# Shaping a minibinder against a Vibrio NUDIX protein

The target is a NUDIX domain-containing protein from Vibrio, possibly a single domain of it: MIVTVDIIPFRLSGCADKGLEVLLIKRSNPERPYHGVWALPGGFVFDKDMTDEGGRPADENFEAARRRICREKIHTYPRHFSEAFVDGDPKRDPEDWSLNITHYALVDRNNKEQIDNAGVPECHLKWFPLQAILDGEETLAFDHQKMIEKAWQKLRASIEYVYTLASDEVTFFQNCLRG

The starting design is a three-helix minibinder of 76 residues: NSEEERLRRISEILRNLIKAAKKILPKFDEEDRKEINRVIAESEEALKKNDLKIVFKALLRMLIVLARFFEYRKER

Modelled complex:
């Protein structure tokens, strides 16, 4: 069975008028589907069978796989990830049944500096206005448009939750005390 | 709502968020506390400016920083 991980990195732009942005990577392997198309940063979880085939070390566990993928693709490891979005639909990849695990992550200032210091050209790794992606201004690989839409709905709900908690100080205080 | 009333409303929410963030700071590790304290300081400066755009941007930043730690779940 194939296990894949995708990361949806969000940040709030430093520019007052730009709002939220999402980080995308241009697929660069001409032997893989969607070469030259913008996609979520992602990759395979390597088990023993994959290391025997390609000489790459097996990932010790899921967090190690996610860390490797983040460091290889976006050159940083976010400190916090959303709850996982799990999709095991066999129709997602017509060649193999795979389990996809996706997180959104909010990029902090240190993460942004690490990304910038990697020096990857914007033609390969680029922040897009989230609204432009939601409006379909770029054609994305696979089902990544739908994954971003779902992640945004979850993030928006969390933002609204915090806003509501701040408007009702008693409830917010109680939630802050929860273990 | 007039722009003045909107500014007053979002400033009140931002002040509540600052207060809540300060109360929960001990629950975070050192690196998260540094980031949250920075956003608190920026929010306090924004409130002094008393400008709708500046305060609104600070509000969004505080909401997003806190949303990293408080995910909505229907049944919680």
């Amino acid at each position: 069975m194939i296990v894949t991980v995708d990361i949806i990195p969000f940040r709030l732009s430093g520019c007052a008028d730009k709002g939220l942005e999402v980080l995308l990577i241009k697929r660069s392997n001409p032997e893989r589907p969607y070469h030259g198309v913008w996609a979520l940063p992602g990759g395979f979880v390597f088990d023993k069978d994959m290391t025997d085939e390609g000489g790459r070390p097996a990932d010790e566990n899921f967090e190690a796989a996610r860390r490797r993928i983040c460091r290889e693709k976006i050159h940083t490891y976010p400190r916090h990830f959303s709850e996982a979005f799990v999709d095991g639909d066999p129709k997602r990849d017509p060649e193999d049944w795979s389990l996809n695990i996706t997180h959104y992550a909010l990029v902090d200032r240190n993460n942004k500096e690490q990304i910038d210091n990697a020096g990857v050209p914007e033609c390969h790794l680029k922040w897009f206005p989230l609204q432009a992606i939601l409006d379909g201004e770029e054609t994305l690989a696979f089902d990544h448009q739908k994954m971003i839409e779902k992640a945004w709905q979850k993030l928006r709900a969390s933002i609204e939750y915090v806003y509501t908690l701040a408007s009702d100080e008693v409830t917010f205080f109680q939630n802050c005390l929860r273990g | 709502n007039s722009e003045e009333e909107r500014l007053r409303r979002i400033s009140e929410i931002l002040r509540n968020l600052i207060k809540a963030a300060k109360k929960i700071l001990p629950k975070f590790d050192e690196e998260d506390r540094k980031e949250i304290n920075r956003v608190i300081a920026e929010s306090e400066e924004a409130l002094k400016k008393n400008d709708l755009k500046i305060v609104f941007k600070a509000l969004l930043r505080m909401l997003i920083v806190l949303a990293r730690f408080f995910e909505y779940r229907k049944e919680r």

The site combines a nonpolar surface with charged edges. Binder helix 3 lays L63 and I64 against a patch that includes target L12, L20, L106, I159, V162 and Y163, while its K57 reaches the target loop from S13 to A16. Binder helix 1 lies near target A166. Acidic residues around the start of helix 2 meet target R79 and H80, and the rest of that helix passes target D108 and R109.

Nothing here is measured in a laboratory: the structures are predicted, and each effect is judged from a model's assessment of the interface. Each mutant makes one replacement in the incumbent, the best design so far.

## Helices 1 and 3 beside the target's C-terminal region

L17W makes predicted binding far weaker than that of the starting design. Binder L17 rests on target A166, whereas tryptophan spreads across target V162, L165 and A166. The binder shifts, and N16 and R61 lose their hydrogen bonds to the target backbone. The ring is probably too bulky to fit without displacing the rest of the interface.

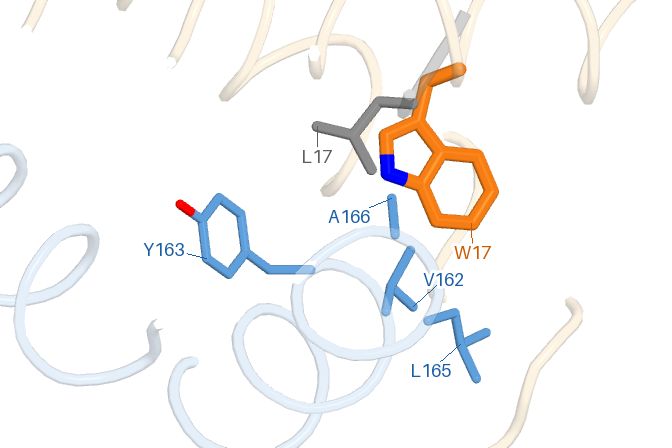
Binder L17W beside target V162, Y163, L165 and A166, with the old side chain in gray, the new one in orange and target residues in blue. Throughout, dashed lines are the polar contacts of just the one model drawn; the text follows the consensus of the predictions, so the two can differ.

With F70Y, predicted binding is weaker. Binder F70 only grazes target Y161, V162 and C176. Tyrosine settles against Y161, but binder E71 loses contact with target S82. The added hydroxyl may be a poor match for these largely nonpolar surroundings.

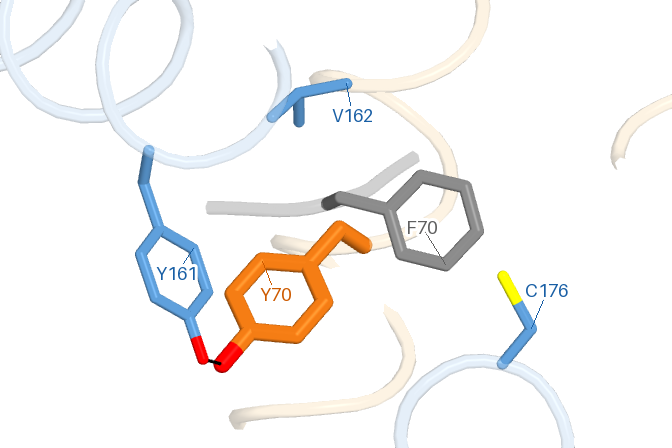
Binder F70Y with target Y161, V162 and C176.

E12R strengthens predicted binding and becomes the incumbent. The glutamate has no consistent target contact, and the arginine merely brushes target A166 and S167. The larger differences lie elsewhere: binder L17, K19 and K27 now meet target F172, F173 and G179, respectively, although some contacts near target L12 disappear. Reversing the charge may help helix 1 settle near acidic target E169, but the arginine's own contacts do not explain the gain.

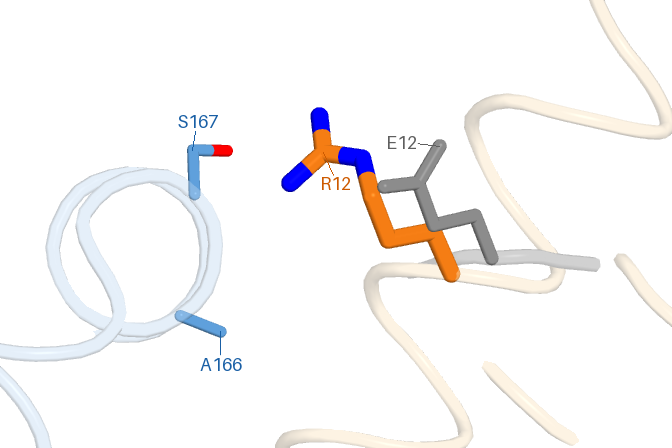
Binder E12R with target A166 and S167.

## The target's S13 loop and the face around A166

K57W leaves predicted binding weaker than the incumbent's. Binder K57 donates hydrogen bonds to the backbone of target S13 and G14. Tryptophan lies against target L12, S13, C15 and A16 but makes neither bond, and the salt bridge from binder E42 to target R109 also goes. Packing alone seems a poor substitute for polar contact with this loop.

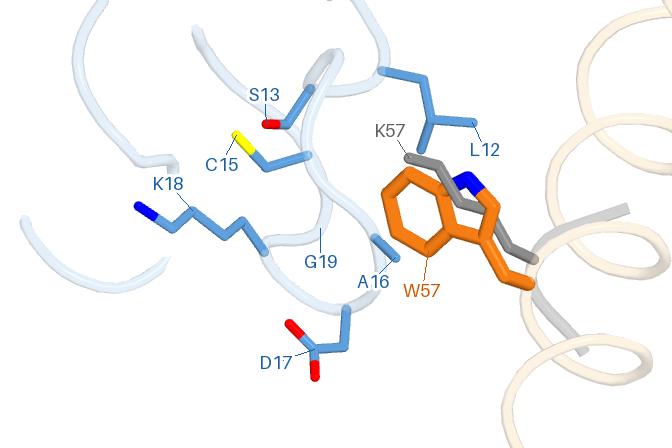
Binder K57W with target L12, S13 and C15 through G19.

Predicted binding also weakens with N16Y. Binder N16 forms a hydrogen bond to the backbone of target A166, while tyrosine only skims target A166 and F173. Nearby, binder K19 loses its salt bridge to target E169. A short amide can reach the backbone at close range, which the long, rigid ring apparently cannot.

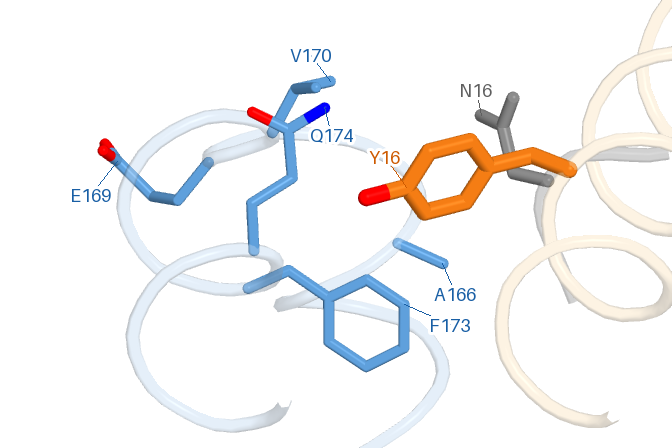
Binder N16Y with target A166, E169, V170, F173 and Q174.

A20K leaves predicted binding essentially unchanged. Alanine contacts target F172, and lysine contacts target L165 instead. Binder R12 gains a salt bridge to target E169 as binder K19 loses one, so the rearrangement may amount to an even exchange. The incumbent keeps its alanine.

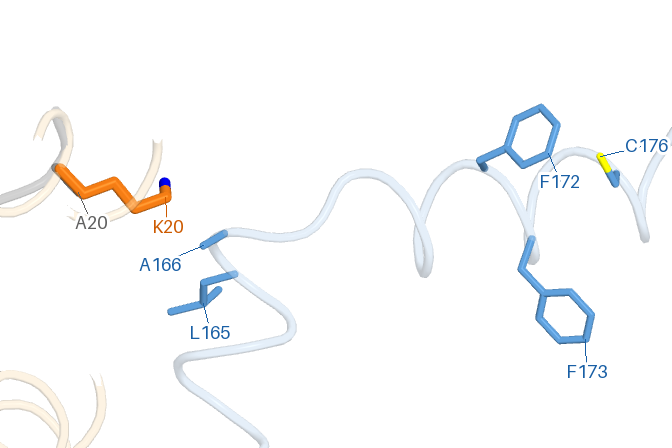
Binder A20K with target L165, A166, F172, F173 and C176.

## Around target H80 and R109

For E75W, predicted binding is weaker. Binder E75, near the end of helix 3, has no stable partner, while tryptophan lies on target S82, E83 and A84. The contacts give no clear reason for the decline, though a large hydrophobic ring may gain little from this fairly polar edge.

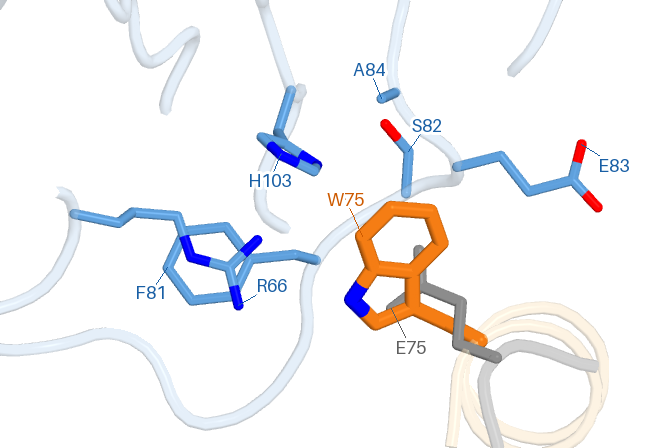
Binder E75W with target R66, F81, S82, E83, A84 and H103.

R38A makes no appreciable difference to predicted binding and is not retained. Binder R38 leans on target R109, bringing positive charges together, and alanine hardly reaches it. Relief of that repulsion may be offset by lost packing, or by binder R61 now approaching the same target charge.

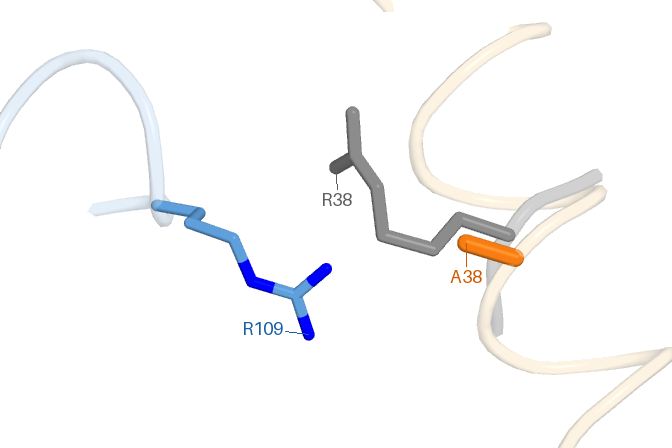
Binder R38A with target R109.

D32E makes predicted binding far weaker. Both acids form a salt bridge to target R79 and a hydrogen bond to target H80. Across the interface, binder L17 and K19 lose contacts with target F172, E169 and F173, but A20K loses these too at no cost, so the contacts do not explain the size of the drop. Perhaps the extra methylene changes the spacing at which the binder sits. A chemically conservative replacement need not be harmless.

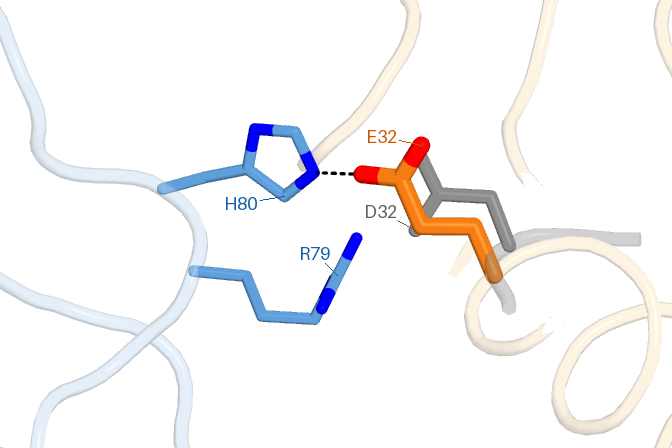
Binder D32E with target R79 and H80.

R68L yields weaker predicted binding. Binder R68 lies against target H80, whereas leucine turns to target Y104, L106 and L155. Binder I24 and K27 also lose contact with target C176 and G179. A flexible, charged side chain may suit this boundary between polar and nonpolar surfaces better than a hydrophobic one.

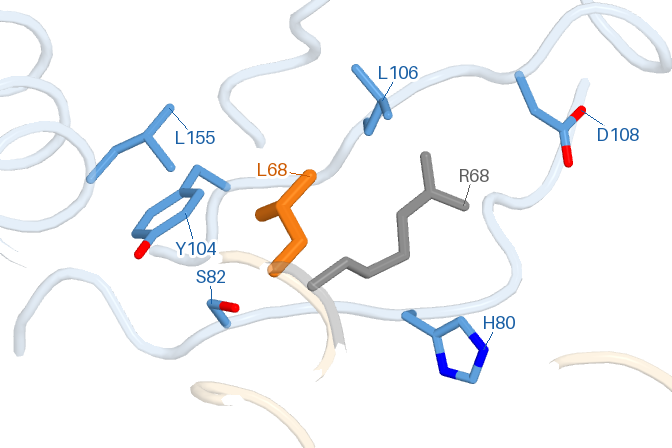
Binder R68L with target H80, S82, Y104, L106, D108 and L155.

With E42L, predicted binding again weakens. Binder E42 forms a salt bridge with target R109, and leucine finds no lasting contact in its place. The likely cost is the loss of that charge pair with nothing to compensate.

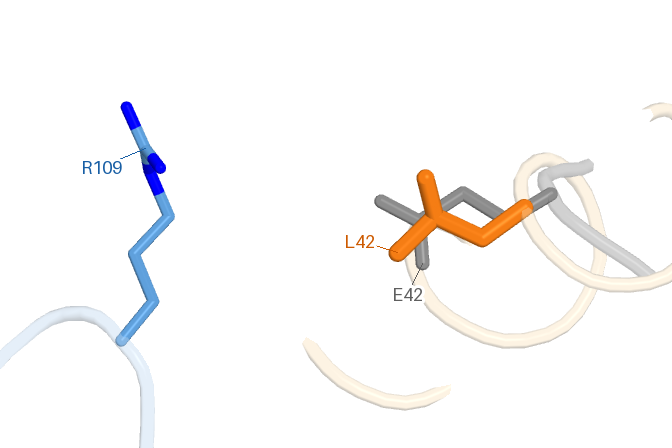
Binder E42L with target R109.

## Helix 3 and the patch around target L106

A67N weakens predicted binding. Binder A67 rests against target S158, and asparagine forms a hydrogen bond to that serine. However, the amide also sits near nonpolar target L106, I159 and V162. Removing it from water may cost more than the new bond repays.

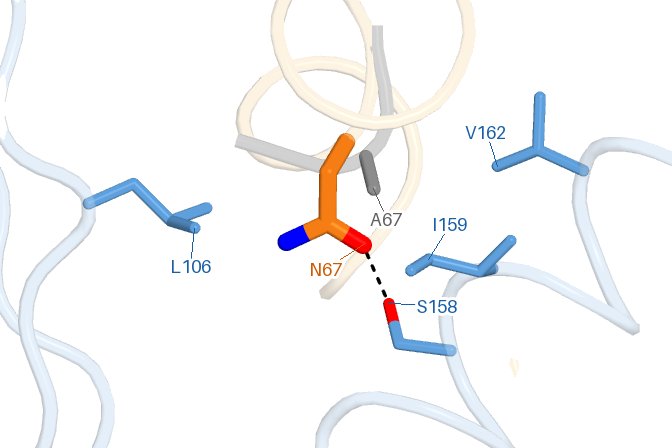
Binder A67N with target L106, S158, I159 and V162.

Predicted binding is weaker for R68W as well. Tryptophan preserves the arginine's contact with target H80 and adds target Y104, A105 and L106, while binder K19 loses its salt bridge to target E169. Since both leucine and tryptophan fall short, contact with H80 is evidently not enough. The arginine's charge or flexibility probably matters.

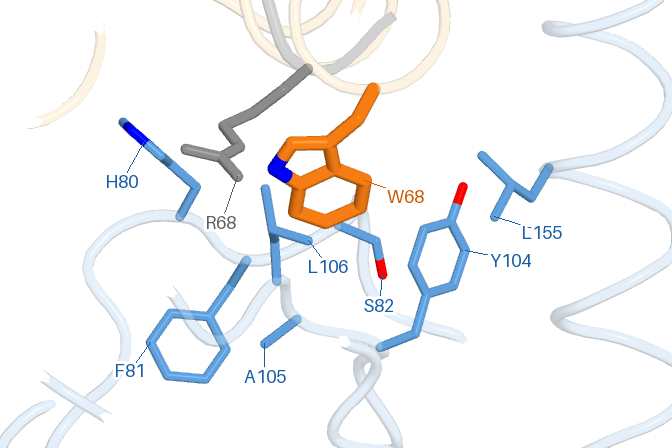
Binder R68W with target H80, F81, S82, Y104, A105, L106 and L155.

I64L gives stronger predicted binding and joins E12R in the incumbent. Here binder I64 contacts target L106 and I159. Leucine keeps both and also reaches target L12, L20 and L155, although binder K19 and K27 lose some peripheral packing. The two side chains are the same size, but leucine branches farther from the backbone, which appears to fit this hydrophobic pocket better.

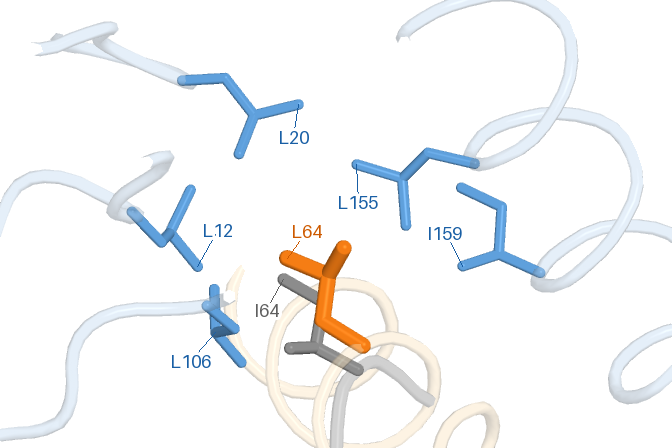
Binder I64L with target L12, L20, L106, L155 and I159.

## Target D108, the S13 loop and the neighboring pocket

E35A results in weaker predicted binding. Binder E35 lies near the like charge of target D108, and alanine removes that apparent conflict, making only faint contact with target D108 and N111. Yet binder R38 and E42 both lose their contacts with target R109, including the E42 salt bridge. The glutamate may help organize this charged network, so an unfavorable-looking pair should be read together with its neighbors.

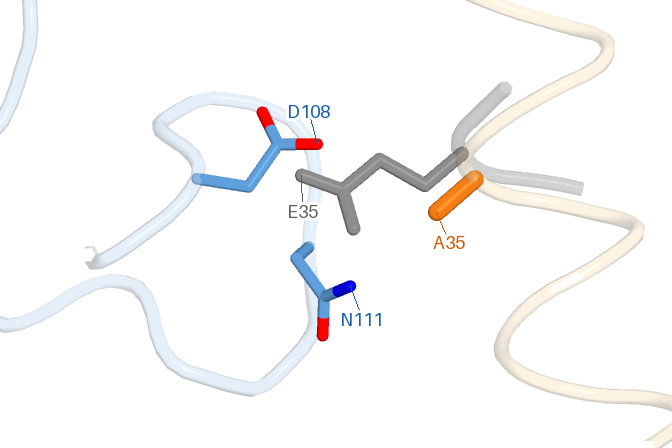
Binder E35A with target D108 and N111.

With K57H, predicted binding is stronger, and the mutant becomes the incumbent. In the preceding incumbent, K57 contacts target L12 and bonds to the backbone of target S13, C15 and K18. Histidine keeps the S13 hydrogen bond and fits against target L12, G14, C15 and A16. Binder R73 also gains a hydrogen bond to the backbone of target G179. Unlike tryptophan, the smaller ring combines packing with a polar anchor, which may account for their opposite outcomes.

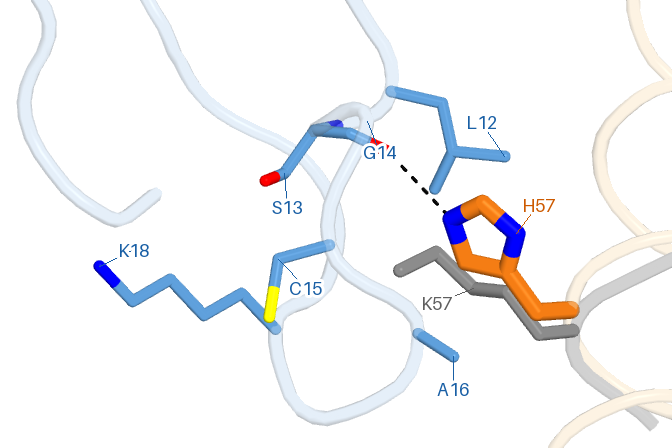
Binder K57H with target L12, S13, G14, C15, A16 and K18.

L60M holds predicted binding about level, so leucine stays. Both side chains rest on target L12. Elsewhere, binder K27 gains a hydrogen bond to the backbone of target C176, while binder E31 loses its salt bridge to target R79. Either of these similarly sized nonpolar residues seems adequate.

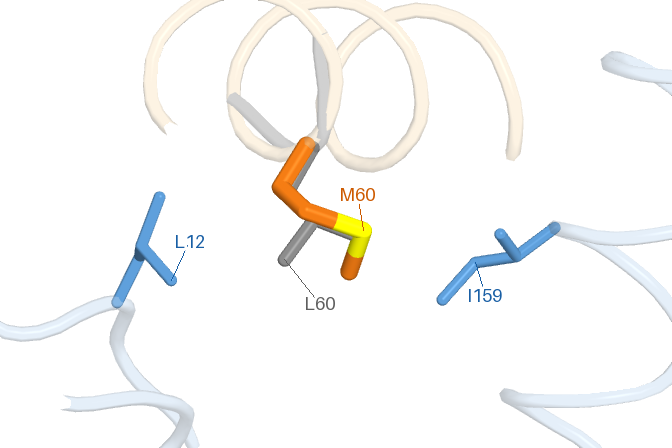
Binder L60M with target L12 and I159.

Predicted binding is much the same with A67L, which is not carried forward. Leucine extends alanine's contact with target S158 to target L106 and I159, but binder L64 loses target L20 and L155. The neighboring leucines may compete for the same space. Because leucine is tolerated, asparagine's difficulty here is more likely polarity than size.

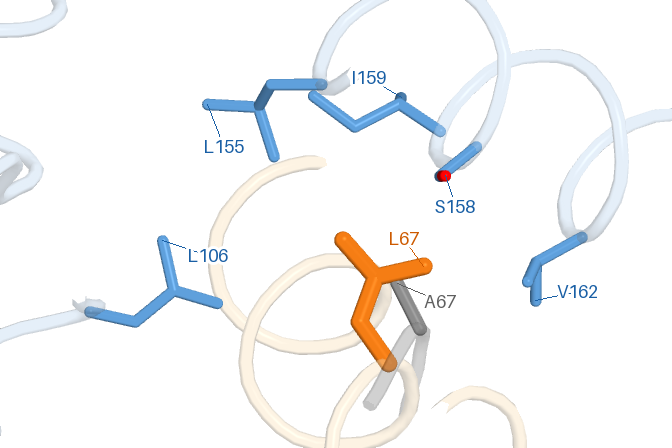
Binder A67L with target L106, L155, S158, I159 and V162.

## What the target favors

The best design combines E12R, I64L and K57H, and its predicted binding is far stronger than the starting design's, with a confidently modelled interface: NSEEERLRRISRILRNLIKAAKKILPKFDEEDRKEINRVIAESEEALKKNDLKIVFHALLRMLLVLARFFEYRKER

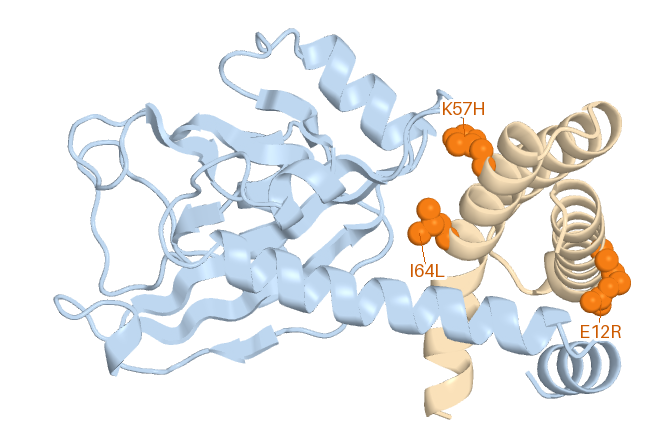
The final complex, with the target in pale blue, the binder in pale orange and the side chains changed by E12R, K57H and I64L as orange spheres.

The predictions favor a nonpolar center on binder helix 3. L63 covers target I159, V162 and Y163, and leucine fits better than isoleucine at binder position 64. Position 60 accepts leucine or methionine, position 67 accepts alanine or leucine, and position 70 prefers phenylalanine to tyrosine. At position 57, histidine offers both packing and a hydrogen bond to the target loop's backbone.

On binder helix 1, they favor arginine over glutamate at position 12, asparagine at 16 for the backbone of target A166, and leucine at 17. The charged edge calls for binder D32, specifically the shorter acid, at target R79 and H80, and for binder E42 at target R109. Binder E35 and R68 are also worth keeping, while positions 20 and 38 tolerate the alternatives tested.

The models argue against bulky aromatic replacements at binder positions 16, 17, 57, 68 and 75, an amide at 67, and removal of the charges at 35, 42 and 68. On this target, added contact appears useful only when the side chain suits the local shape and chemistry and lets the rest of the binder stay seated.